Student: The target is the abortive phage infection protein from Clostridia: MDNYEKIIDKNNGIIYAHKLEDYRMNRHNLNSLVEKKLLKRIAHGIYAKPDKNINEFWLMGEKYKNGIYSHNTASYFYGMTDRTPLQLDMTFPSNNRIKNDLLNVHYIKKEFHDVGLTELKLDDGFVIRIYNVERTICDIIRDRNKIDLQIFNTAINEYMKRKDKNLILLSEYATKFKIEKILAQYMEVLG

The starting nanobody, numbered sequentially along the chain, is: QVQLQESGGGLEQPGGSLRLSCATSGVIYGPSRVGWYRQAPGKQRELVATFTVALYTRYADFVEGRFTISRDNAKNTVYLQMNGLRPEDTAVYYCHAAKLSVLRRRITNYWGQGTQVTVSS

Folding the sequences together gives this model.
Amino acid sequence: MDNYEKIIDKNNGIIYAHKLEDYRMNRHNLNSLVEKKLLKRIAHGIYAKPDKNINEFWLMGEKYKNGIYSHNTASYFYGMTDRTPLQLDMTFPSNNRIKNDLLNVHYIKKEFHDVGLTELKLDDGFVIRIYNVERTICDIIRDRNKIDLQIFNTAINEYMKRKDKNLILLSEYATKFKIEKILAQYMEVLG
Amino acid sequence: QVQLQESGGGLEQPGGSLRLSCATSGVIYGPSRVGWYRQAPGKQRELVATFTVALYTRYADFVEGRFTISRDNAKNTVYLQMNGLRPEDTAVYYCHAAKLSVLRRRITNYWGQGTQVTVSS
């Protein structure tokens, strides 16, 4: 049992039922830990230490494996907006059908779904799937007619202030999404 | 419950330096923003610097590279190093945290009591 506590802590207090062999555990070991209340089931196939604070953003990504944080939610995470998301923006392949009141669901063709996909390790040790900053800007430009002008301008301005901005990558994405002329117009005004 | 306690304010001369500290509990990391706002007499409270949820640091334009936000996870403390102080930096500086809960469909804002920074003219 002491060896299992070290294994659990090494994995940020989380155990996945499909990875038991990686932990050198079997189903009986897992069931015993749950019975002894050393782990609790927090979702299908996911177990956590009972006192572990669970990251809502991480857990939503675990529930929807095809979802990638996008649009206002990604913009908020990157500090390119002050508008707090009261629903989580996630983008799915267009052949998915997602219904969840906590999500603001976006669909895109499968061929574009992973463009700009990255992982972000949060300070509490949880990892989320999110679009990088450049893809996030592309999504904001593509949705420009649905977004308050002040919110849109804030995102573009905050992006241009970033020291880690990658204008070559932004241009590559803009070409994929056929928004290079629109992007150039905004860059001319800002630049 | 989240509590924020600021310290490190005071009187300084132009070009001088101050280091503000904010002791934080229960909100420091992960899905929260933590940072600093200021309010001069007769003016609206304005952002100075913040850690975003993605742990990127964001600064107001007026900072012009003079201030640096940092943190010490072991001490649950967020700092604002203020260099090149100017008379227009005179204000009450507030520590701020914003904690998002999607399950509750709300954001909760936490403010410290404020610490006075005065830069003589």

Tutor: Every structure and change in binding we discuss is a computational prediction, not an experimental observation.

Student: The first round makes Y56G in the binder's CDR2. What happens?

Tutor: It scores far below the starting design, which remains our template, the best design so far. The tyrosine rests against the target's R162, while glycine makes no lasting contact. Losing the ring probably removes useful packing and may also loosen the loop.

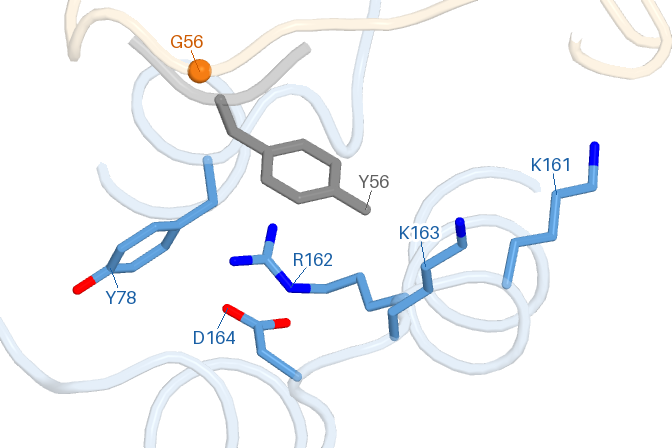
Y56G near the target's Y78 and R162, with the old side chain gray, the new one orange and target residues blue. Here and below, any dashes link polar atoms that lie close in one sampled model; the text goes by what most predictions agree on, which may be fewer bonds.

Student: And Y56R at the same position?

Tutor: That also lands far below the template. Arginine still lies against the target's R162 and adds a salt bridge to its D164, but it brings two positive charges together. Both results suggest that this spot suits a large, uncharged ring.

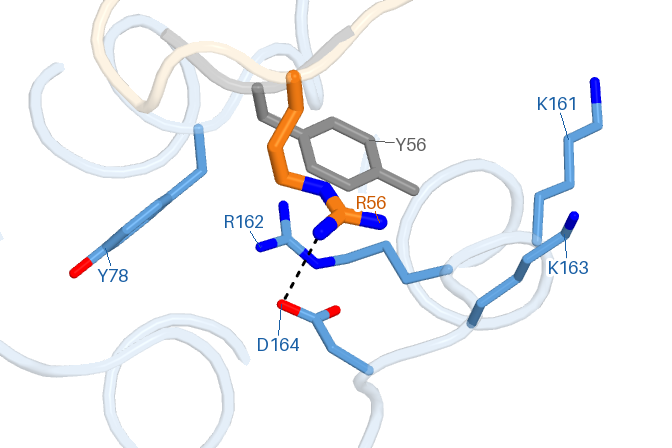
Y56R with the target's R162 and D164.

Student: What about V53I, also in CDR2?

Tutor: It scores above the template and takes its place. Valine and isoleucine both sit against the target's Y76 and F77. The partners are unchanged, so I can only infer that the extra carbon fills this aromatic patch more snugly.

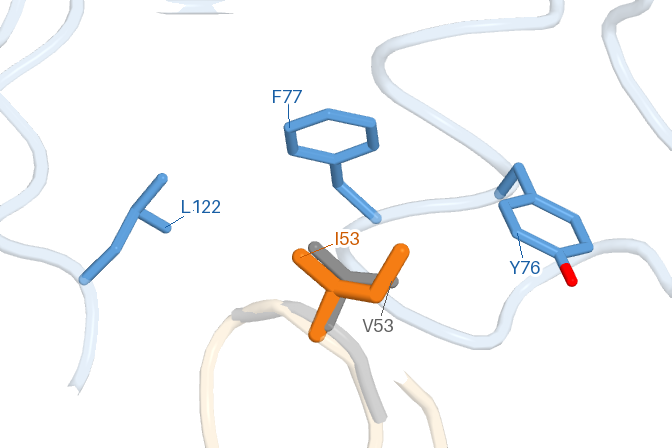
V53I beside the target's Y76, F77 and L122.

Student: With I53 carried forward, how does T52V do next door?

Tutor: Far below the template. Threonine hydrogen-bonds to the target's F77 backbone and leans on Y78 and G79. Valine has nearly the same shape but no hydroxyl, and keeps only the G79 contact. The binder's A54 also loses its backbone bond to F77, so the hydroxyl may help seat the loop.

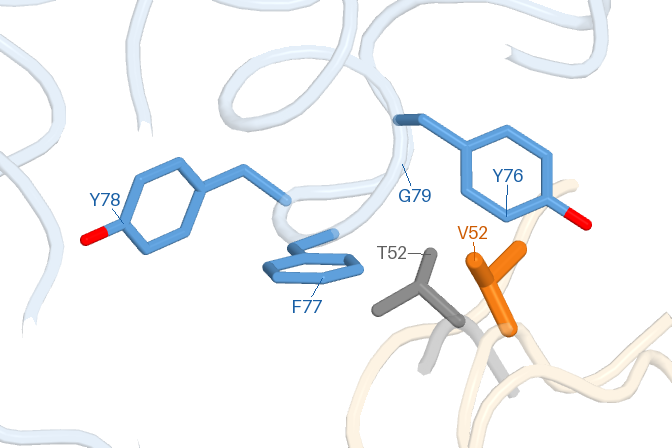
T52V along the target's F77, Y78 and G79.

Student: Then what does T52Y give?

Tutor: Another score far below the template. Tyrosine touches the target's G79 and hydrogen-bonds to D82, but the bond to F77 goes. The binder's R33 and I53 also lose contacts with the target's Y76. The ring probably puts its hydroxyl too far out and disturbs its neighbors.

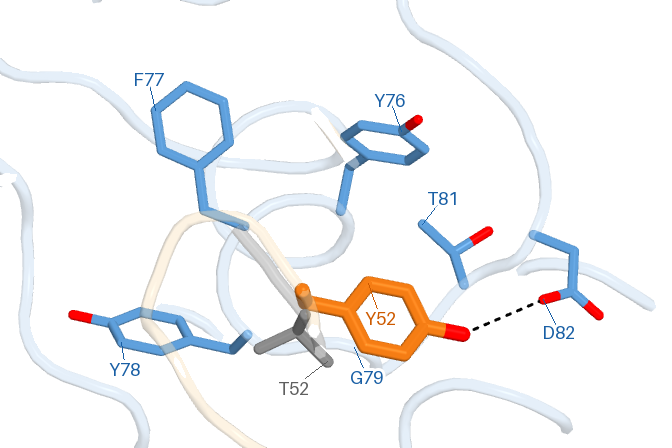
T52Y with the target's F77, G79 and D82.

Student: Over in CDR3, how does V102I compare?

Tutor: It scores level with the template, so valine stays. Both residues use their backbone to hydrogen-bond to the target's E56, and both nestle against its L88 and L102. Isoleucine also reaches L86. This leucine patch seems to accept the extra carbon without rewarding it.

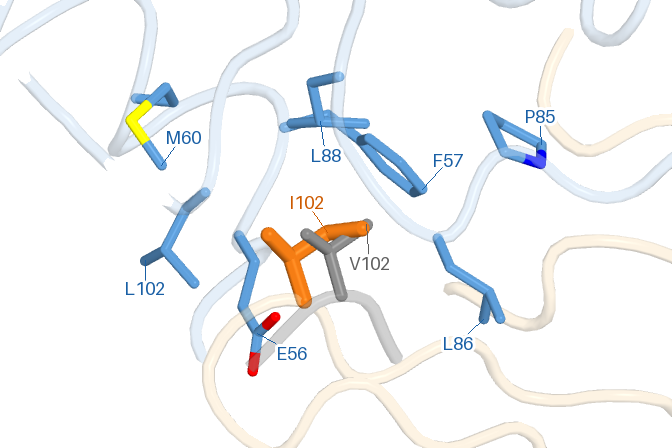
V102I among the target's E56, L86, L88 and L102.

Student: Back in CDR2, what comes of R58H?

Tutor: The design falls far below the template. There, arginine forms salt bridges with the target's D82 and E158. Histidine touches E158 and G79 and hydrogen-bonds to the G79 backbone, but makes neither bridge. Being shorter and mostly neutral, it is probably a poor partner for two acids.

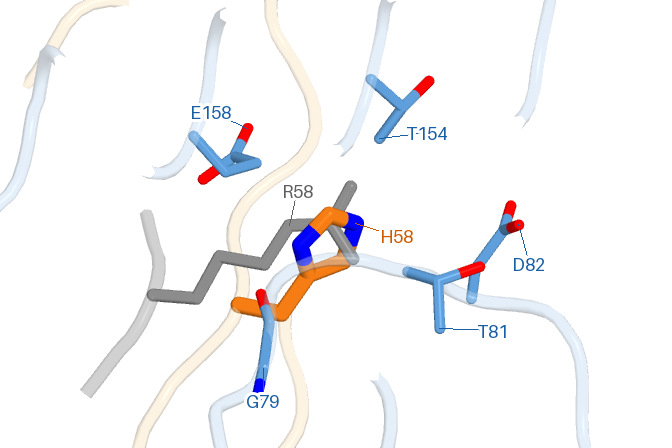
R58H near the target's G79, D82 and E158.

Student: How does the binder take T52N?

Tutor: It scores far below the template. Asparagine keeps a hydrogen bond to the target's F77 backbone and adds one to Y76. However, the packing on Y78 and G79 goes, and the binder's R33 loses its contacts with Y76 and D82. Hydrogen bonding alone is apparently not enough, and the amide may compete with R33 for the Y76 backbone.

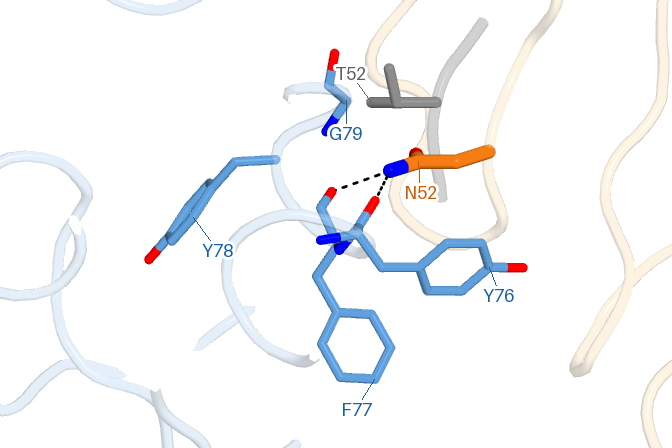
T52N beside the target's Y76, F77 and Y78.

Student: And T52A?

Tutor: Below the template, though by less than the earlier mutations here. Alanine gives up the hydrogen bond and only grazes the target's stretch from Y76 to G79. Its small size may spare the neighbors, softening the loss.

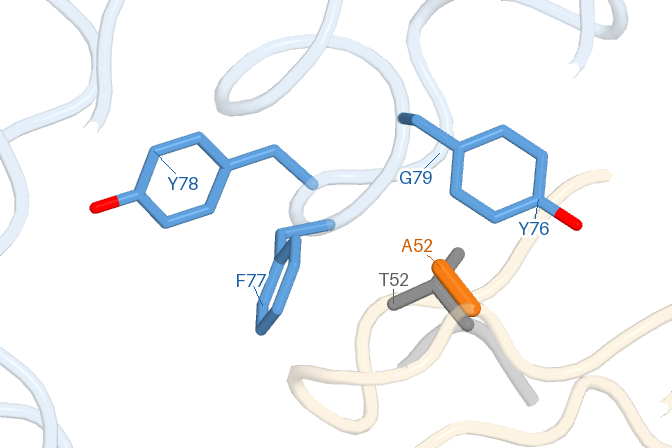
T52A facing the target's Y76 through G79.

Student: What happens in CDR3 with V102R?

Tutor: That one scores far below the template. Arginine keeps the backbone bond to the target's E56 and lies against that residue, but loses valine's contacts with L88 and L102, and the binder shifts on the target. A long, charged side chain seems ill suited to a greasy patch that takes valine or isoleucine.

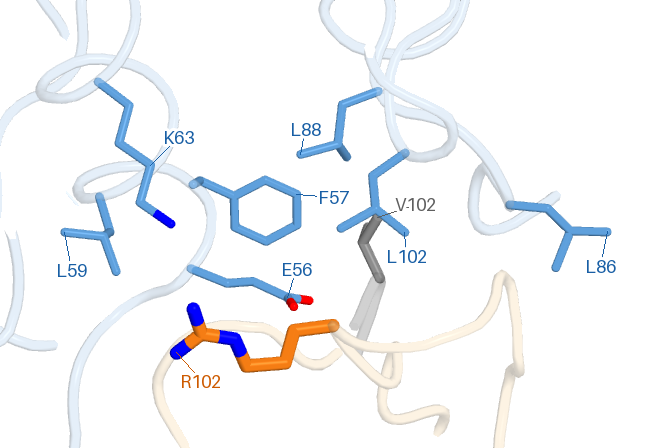
V102R with the target's E56, L88 and L102.

Student: Where does T52L come out?

Tutor: Below the template. Leucine touches only the target's G79 and cannot make threonine's hydrogen bond. As with valine, the binder's A54 loses its backbone bond to F77. The contacts don't explain why leucine costs less than valine, but all these replacements suggest that the site wants threonine's compact shape and hydroxyl together.

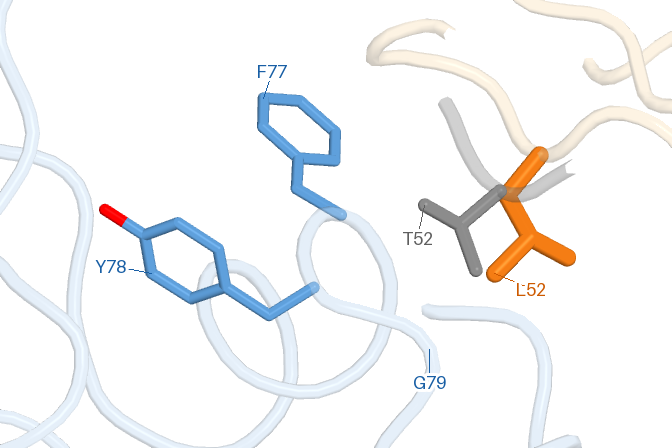
T52L next to the target's F77, Y78 and G79.

Student: How about R105L in CDR3?

Tutor: It scores below the template. Arginine hydrogen-bonds to the backbone of the target's D101, and leucine trades that for contact with the target's L102. The binder's A54 loses its backbone bond to F77 here too. The new hydrophobic contact apparently fails to cover those losses.

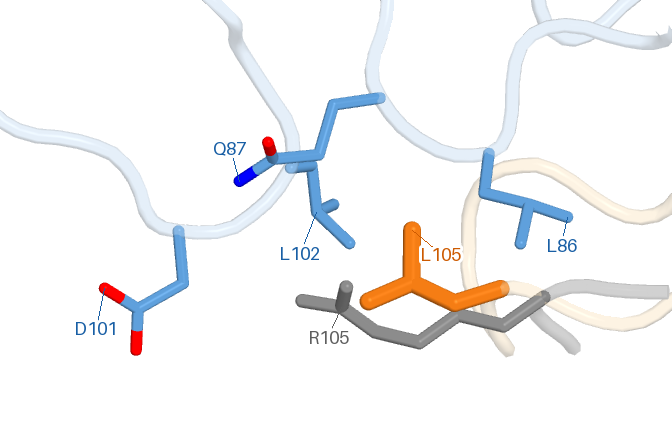
R105L near the target's D101 and L102.

Student: In CDR1, what does R33A do?

Tutor: It puts the design below the template. Arginine hydrogen-bonds to the backbone of the target's Y76 and T81, rests on Y76 and forms a salt bridge with D82. Alanine just brushes Y76. The lost network probably explains the drop, though this mutation cannot tell us which part matters most.

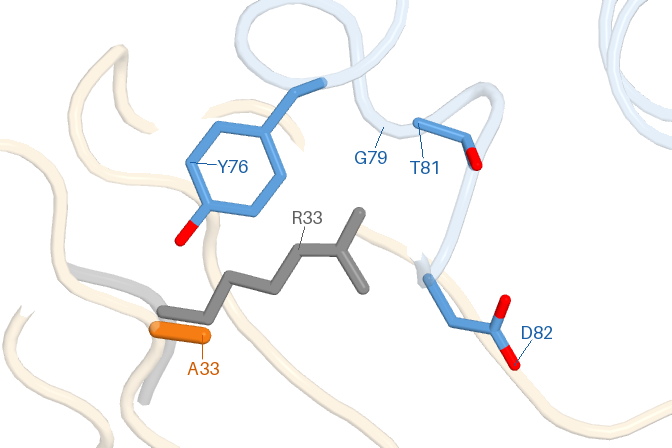
R33A with the target's Y76, T81 and D82.

Student: What is the outcome of R58T?

Tutor: A score far below the template. No reliable placement of the binder emerges, so I can't describe new contacts. Threonine is short and neutral, and presumably cannot replace arginine's salt bridges to the target's D82 and E158.

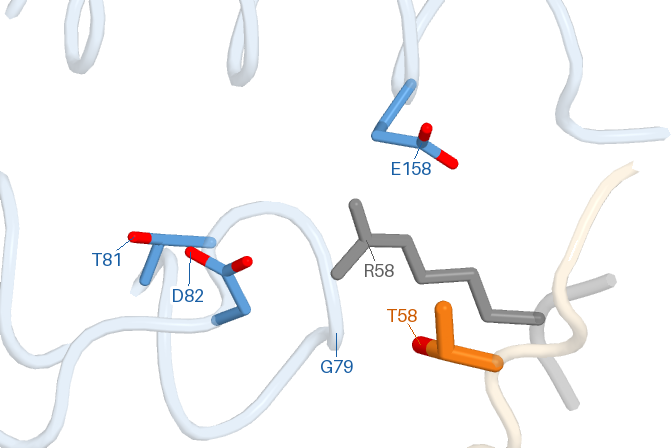
R58T with the target's D82 and E158.

Student: And R58L?

Tutor: It too scores far below the template, and again the binder's position is uncertain. Leucine offers bulk but no charge for the target's D82 and E158. All three replacements point to a need for arginine's reach and positive charge.

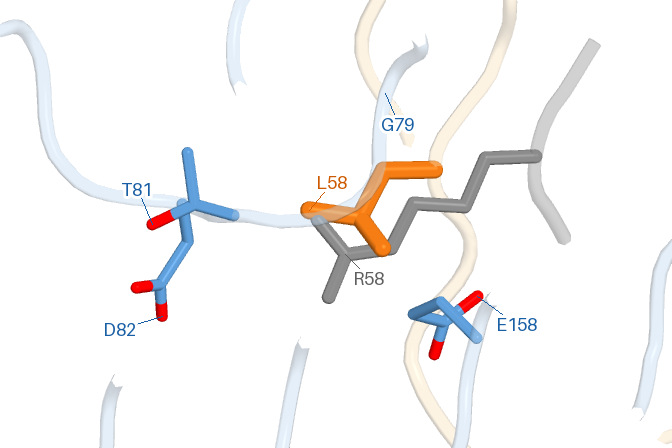
R58L with the target's G79, D82 and E158.

Student: How does P31M fare in CDR1?

Tutor: It scores above the template and is carried forward. Proline touches the target's F57, whereas methionine has no consistent partner. The binder's S32 now packs against and hydrogen-bonds to the target's Y76, and T52 shifts its packing from Y78 and G79 to F77, while R33 loses its salt bridge to D82. Removing the rigid proline may let the loop settle differently. But similar S32 and T52 changes accompany V102I without a gain, so the contacts don't fully explain this.

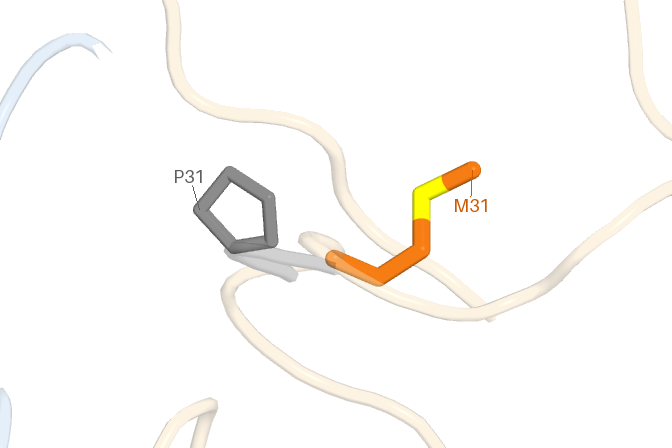
P31M, with the old binder laid onto the new pose and no target residue close enough to draw.

Student: On that template, what about L100N in CDR3?

Tutor: It drops far below the template. Leucine sits against the target's F57, T84 and P85, and asparagine holds none of those contacts. The two are similar in size, so the likely problem is putting a polar amide on a largely nonpolar surface.

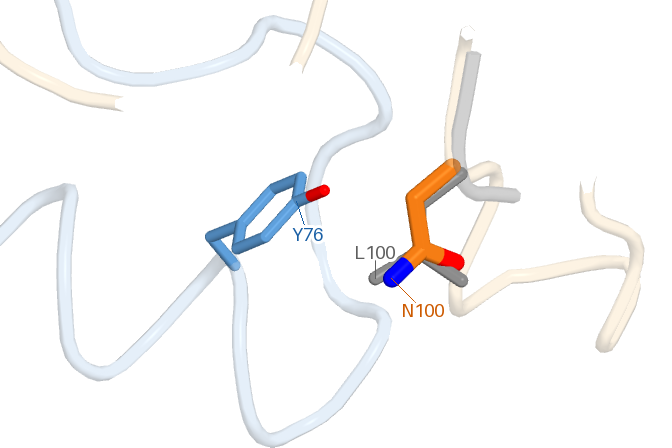
L100N near the target's Y76, with the old binder laid onto the new pose.

Student: Which design is best overall?

Tutor: The one carrying V53I and P31M, which scores above the start and has a confidently predicted interface: QVQLQESGGGLEQPGGSLRLSCATSGVIYGMSRVGWYRQAPGKQRELVATFTIALYTRYADFVEGRFTISRDNAKNTVYLQMNGLRPEDTAVYYCHAAKLSVLRRRITNYWGQGTQVTVSS

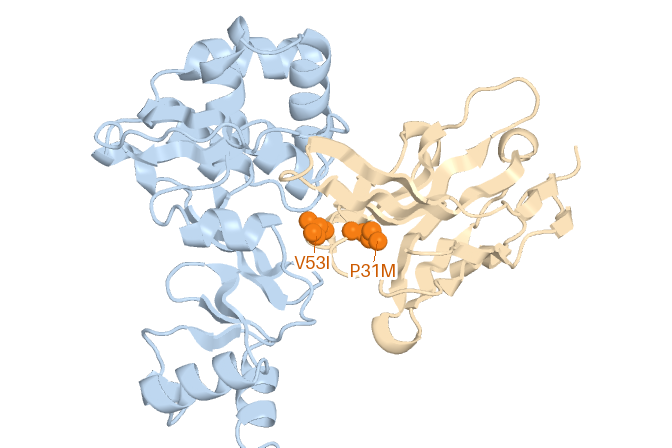
The final complex, with the target pale blue, the binder pale orange and the side chains that differ from the start as orange spheres.

Student: So what does this target want from a binder?

Tutor: The predictions favor hydrophobic side chains on its nonpolar patches. That means isoleucine at binder position 53 against the target's F57, F77 and L122, leucine at 100 against F57, T84 and P85, and valine or isoleucine at 102 against L88 and L102. At 56 they favor tyrosine, which in the final design lies on the target's Y78 and L120.

They also favor well-placed polar groups. The binder's R58 pairs with the target's D82 and E158, and its compact T52 bonds to the F77 backbone. Its R33 reaches the target's backbone at Y76 and T81, and its R105 does so at D101. Methionine is preferred to proline at 31, perhaps through loop shape.

Predicted binding suffers when those three arginines are replaced by neutral residues, when T52 gives way to anything tried, or when 56 becomes glycine or arginine. The same goes for a polar residue at 100 or a charged one at 102. A new contact is no guarantee of a gain, since several lower-scoring mutations add one while giving up others.